Biochemist: The target is the UPF0102 protein ENW51_03355 from Candidatus Aminicenantes bacterium.

Target sequence: MENHLPKKTESILTSSHSRQELGQRGEDIACHYLEQKGYKIIARRFRYHRAEIDIIARKGSVLVFIEVKTRRHDEFGYPEESVRKAKKDKLREAALGFLSEKRERSSEYRFDILSILLKSEREYEIAHFEDVF

Starting minibinder: PGRRLRLGGLNIYFYGYLPDDDDDADDLDSAREYAGRVSDDTIEMLLRYLAETLADPAARRRIRRALAEFRRRRRAR

Structural biologist: Every structure and outcome here is computed, not measured.

Biochemist: Binder Y15 touches target Y33 and K37, and its backbone pairs with I126. If Y15L were the only difference, would predicted binding stay the same?

Structural biologist: No, it drops. Leucine keeps Y33 and the backbone bond but loses K37, probably because it is too short to span both side chains. The starting design remains the parent.

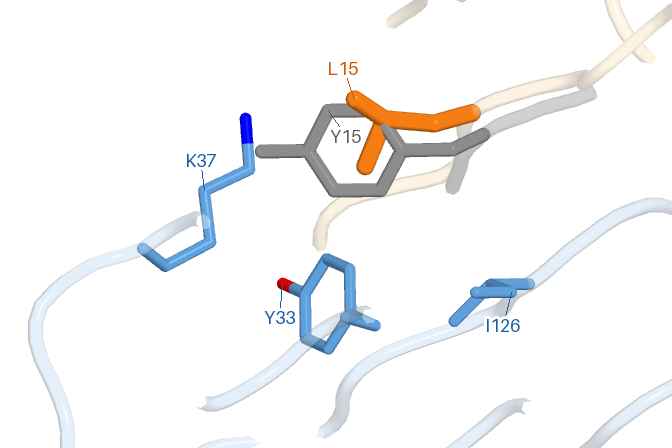
Y15L near target Y33, K37 and I126, with the old side chain gray, the new one orange and target residues blue. Each close-up shows one of several predicted models, with close polar atoms joined by dashes; the text counts only contacts that most of the models share.

Biochemist: Binder P19, in the same strand, rests against target R122. Can you tell me whether P19Y makes a weaker binder in the model?

Structural biologist: A stronger one is predicted, so this mutant becomes the parent. Tyrosine keeps the contact, adds target Y124, hydrogen-bonds to R25 and pairs with R122's backbone. It likely helps by supplying both a broad ring and the backbone NH that proline lacks.

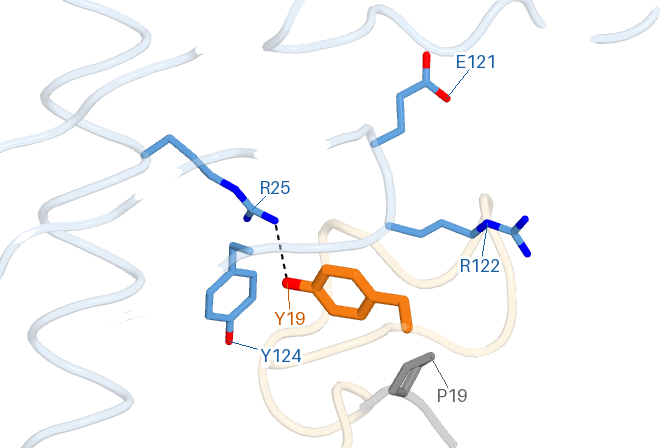
P19Y with target R25, E121, R122 and Y124.

Biochemist: If you tried Y19D, replacing the tyrosine that now meets target R25, R122 and Y124, what would you anticipate?

Structural biologist: A decline in predicted binding. Aspartate keeps R122, backbone bond included, but loses R25 and Y124. That suggests the ring's reach matters, and that nearby arginines don't guarantee a welcome for an acid.

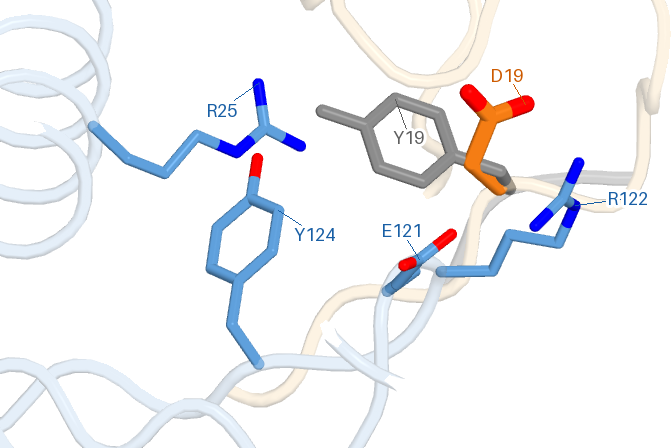
Y19D with target R25, E121, R122 and Y124.

Biochemist: Binder I12 lies against target F129. Is I12K something I'd regret ordering?

Structural biologist: Probably, as predicted binding is far worse. The mutant has no reliable placement on the target, so I can't describe its contacts. A charge is presumably costly against that nonpolar surface.

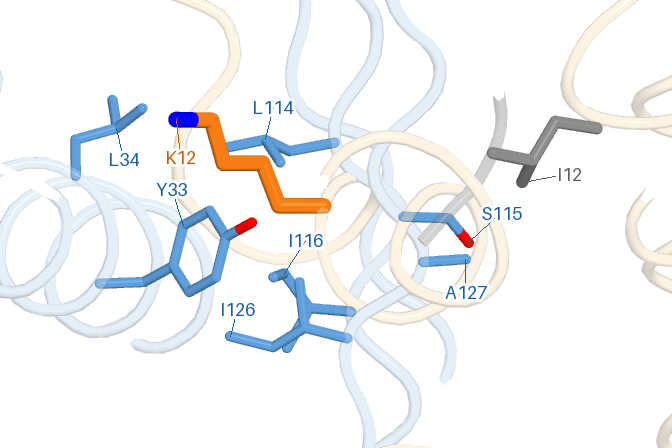
I12K laid onto the parent's pose, with target residues including Y33, L114, I116 and I126.

Biochemist: Binder A25, in a loop, hydrogen-bonds through its backbone to target R25. With A25S alone, would modelled binding stay the same?

Structural biologist: Yes, about the same, so the parent keeps alanine. Serine makes the same bond, which plausibly depends little on the side chain.

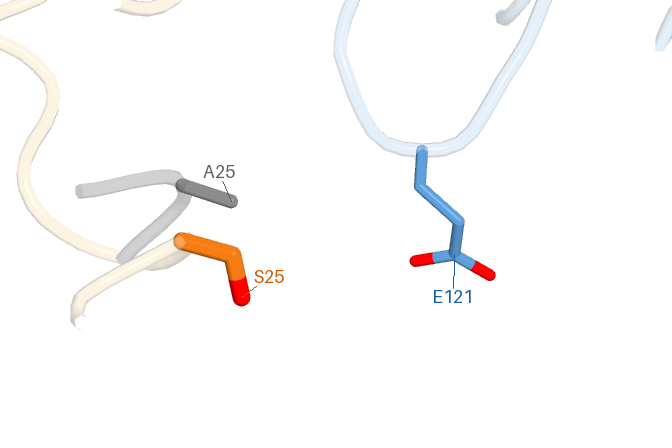
A25S with target E121.

Biochemist: Binder D41, in the first helix, has no lasting contact with the target. I wonder whether D41S weakens predicted binding.

Structural biologist: It comes out equivalent, and we keep the parent. Serine finds no steady partner either, so this charge seems dispensable.

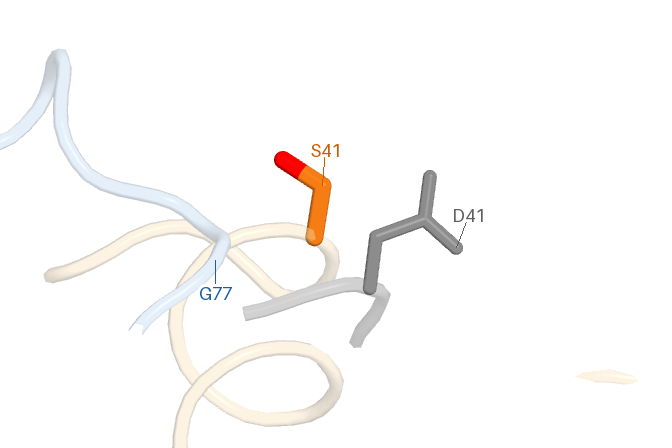
D41S with target G77.

Biochemist: Binder Y17 pairs with target Y124's backbone and sits against Y124 and I126. What would you expect from Y17F?

Structural biologist: Essentially no change in predicted binding. Phenylalanine preserves all those contacts, so the hydroxyl appears to add little. The parent keeps tyrosine.

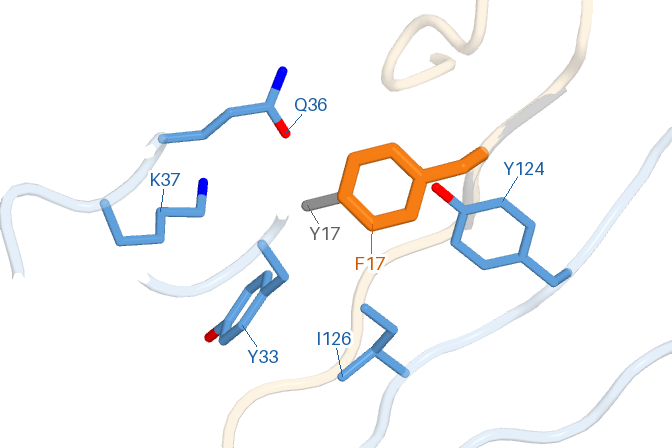
Y17F with target Y33, Q36, K37, Y124 and I126.

Biochemist: Binder L47, in the first helix, leans on target F129. Would I regret ordering L47K?

Structural biologist: Probably; computed binding falls steeply. Lysine makes no stable target contact, and binder V38 and D56 lose their contacts with target E125 and F133. As at binder position 12, a charged side chain seems a poor substitute for a hydrophobic one beside F129.

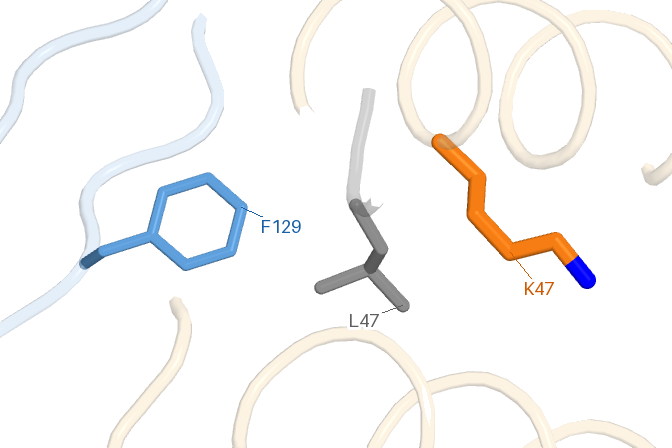
L47K with target F129.

Biochemist: Binder L54 contacts target I113 from a loop. If L54V were the only difference from the parent, would predicted binding hold?

Structural biologist: Yes, it is about level, and the parent stands. Valine only grazes target K69 and I113, so a close fit here may contribute little.

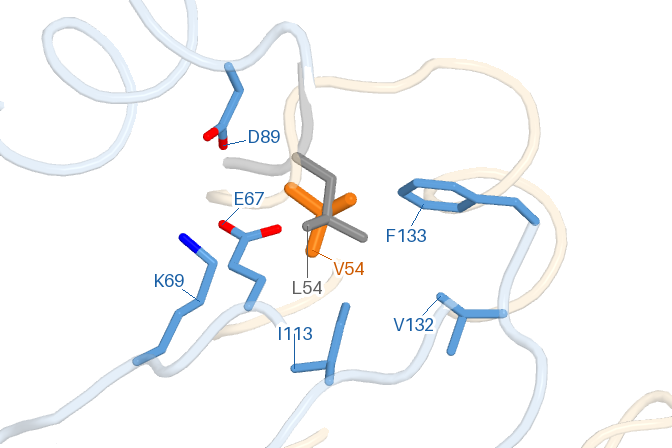
L54V with target residues including K69, I113, V132 and F133.

Biochemist: Back to binder Y17, against target Y124 and I126. Does Y17E give a weaker binder in the predictions?

Structural biologist: Yes, far weaker by that measure, and the model can't settle on how it docks. Glutamate likely fails by putting a charge where a ring covered hydrophobic surface.

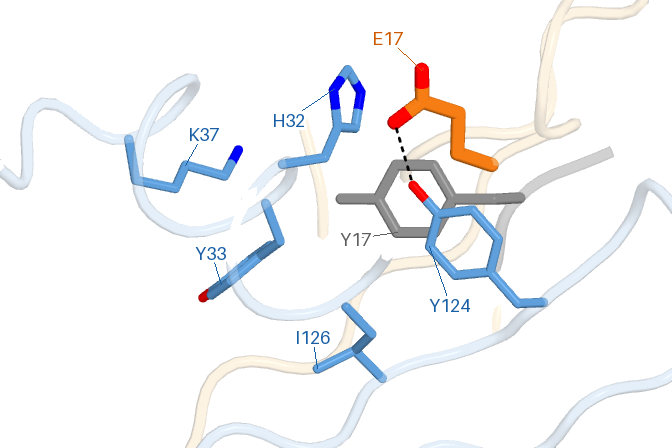
Y17E with target H32, Y33, K37, Y124 and I126.

Biochemist: And if you tried Y17I at that same spot beside target Y124 and I126?

Structural biologist: I'd anticipate a large decline in computed binding. Isoleucine keeps Y124 and the backbone bond but loses I126. Since tyrosine and phenylalanine perform alike, while glutamate and isoleucine both fare badly, I infer that the site needs a flat aromatic ring, beyond mere hydrophobicity.

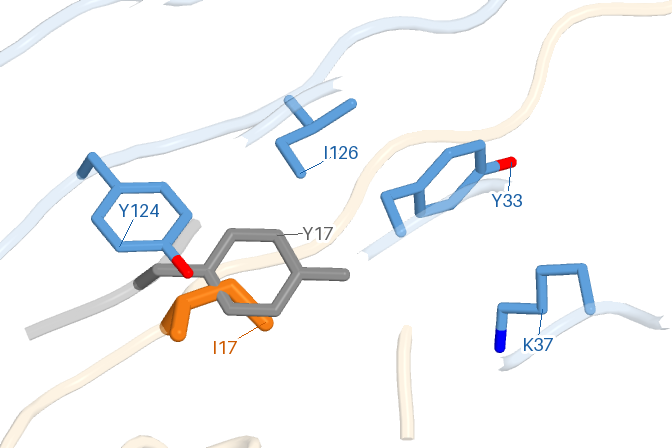
Y17I with target Y33, K37, Y124 and I126.

Biochemist: Binder Y13 pairs with target H128's backbone and touches E130. Is Y13P an order I'd regret?

Structural biologist: Probably; predicted binding gets worse. The contacts don't explain it, since proline retains a backbone bond with H128 and touches both H128 and E130. Its constrained backbone and missing NH may strain the strand.

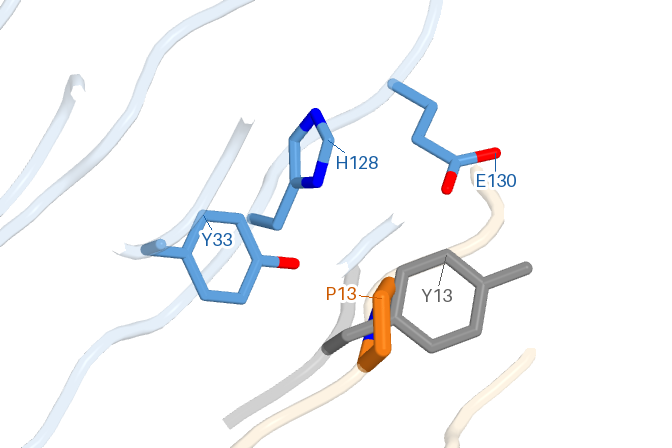
Y13P with target Y33, H128 and E130.

Biochemist: Binder A59, in the second helix, touches target F133. Would modelled binding stay the same with just A59I?

Structural biologist: Yes, roughly, so the change isn't kept. Isoleucine reaches target I113 and V132 as well as F133. There appears to be room here, but extra contact brings no clear benefit.

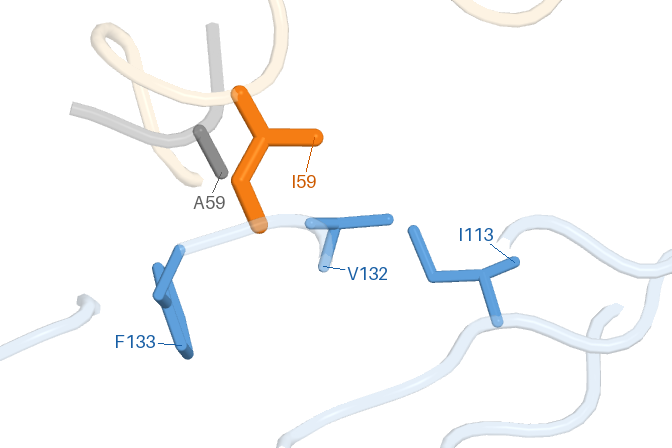
A59I with target I113, V132 and F133.

Biochemist: Binder L28, in a loop, nestles against target D28, I29 and H32. Might L28N make a weaker binder?

Structural biologist: Yes, it is predicted to be weaker. Asparagine holds none of those contacts, and binder A25 and D29 lose their hydrogen bonds to target R25 and H32. A nonpolar side chain probably anchors this loop on the target's helix.

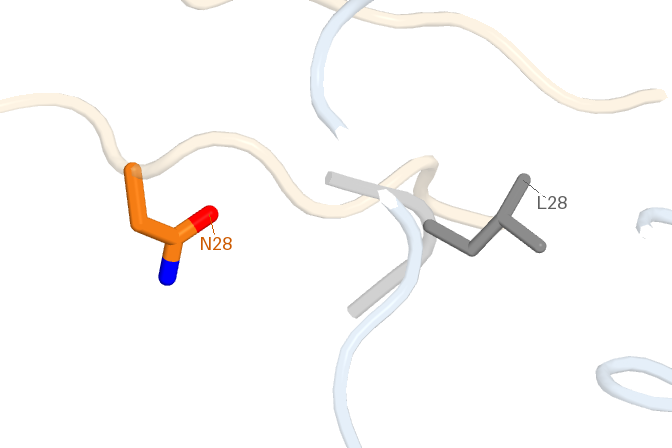
L28N with the old binder laid onto the new pose, where no target residue is close enough to be drawn.

Biochemist: Binder T42, in the first helix, only brushes target L117 and E125. What outcome would you anticipate for T42S?

Structural biologist: An improvement in predicted binding, so the parent now carries P19Y+T42S. Serine hydrogen-bonds to target E125, and binder Y34 and L46 gain contacts with target E125 and S115. Shedding the methyl may let the hydroxyl turn toward the carboxylate.

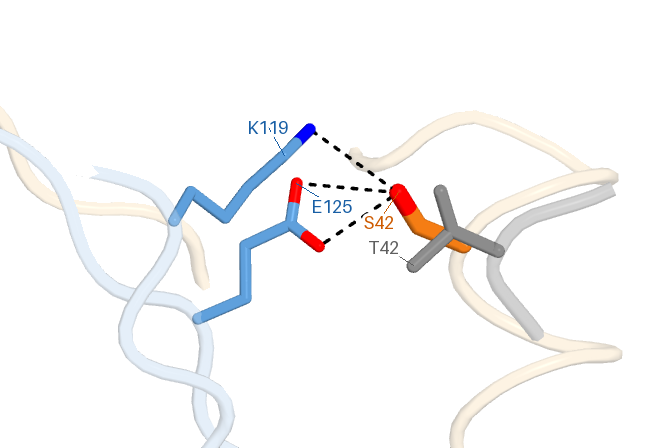
T42S with target K119 and E125, the old binder laid onto the new pose.

Biochemist: Binder A25 still makes its backbone bond to target R25. Would I regret ordering A25P?

Structural biologist: Not really; expected binding is about unchanged, and alanine stays. Proline keeps the bond and adds a contact with target R122. All three residues tried here behave alike, consistent with the backbone doing the work.

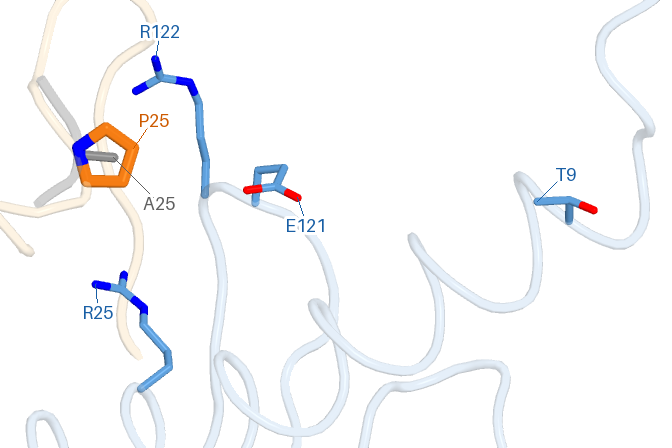
A25P with target T9, R25, E121 and R122.

Biochemist: Take binder L28 again, against target D28, I29 and H32. If L28P were the only difference from the parent, would predicted binding stay the same?

Structural biologist: Yes, about the same, so leucine stays. Proline loses I29 but touches D28 and H32, and its backbone hydrogen-bonds to H32. Unlike asparagine, it offers a nonpolar surface, which may be enough to keep the loop seated.

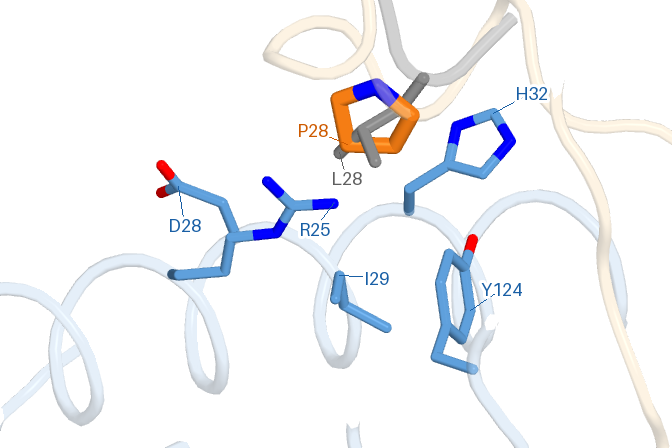
L28P with target R25, D28, I29, H32 and Y124.

Biochemist: Which design comes out best overall?

Structural biologist: The one with P19Y+T42S. It is predicted to bind far better than the start, with a confidently modelled interface.

Final sequence: PGRRLRLGGLNIYFYGYLYDDDDDADDLDSAREYAGRVSDDSIEMLLRYLAETLADPAARRRIRRALAEFRRRRRAR

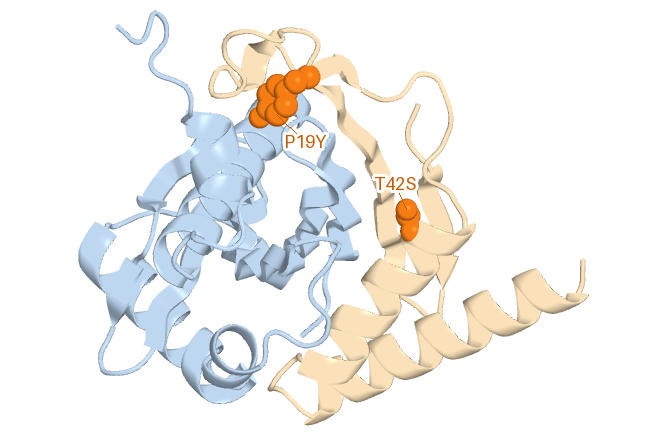
The whole final complex, with the target pale blue, the binder pale orange and the side chains that differ from the start as orange spheres.

Biochemist: So what does this target want from a binder?

Structural biologist: The predictions favor a strand, binder residues 11 to 19, whose backbone pairs with the target from E130 back to R122. Along it, they favor an aromatic ring at 17 against target Y124 and I126, tyrosine at 15 reaching Y33 and K37, and tyrosine at 19 spanning R25, R122 and Y124.

They also favor hydrophobic side chains at binder positions 12 and 47 against target F129, leucine or proline at 28 against the helix bearing H32, and serine at 42 to hydrogen-bond with E125. Binder positions 25, 41, 54 and 59 tolerate the changes tried without clear gain.

Above all, the predictions argue against lysine at binder positions 12 or 47, and glutamate or isoleucine at 17. Proline at 13, leucine at 15, aspartate or proline at 19 and asparagine at 28 are also disfavored.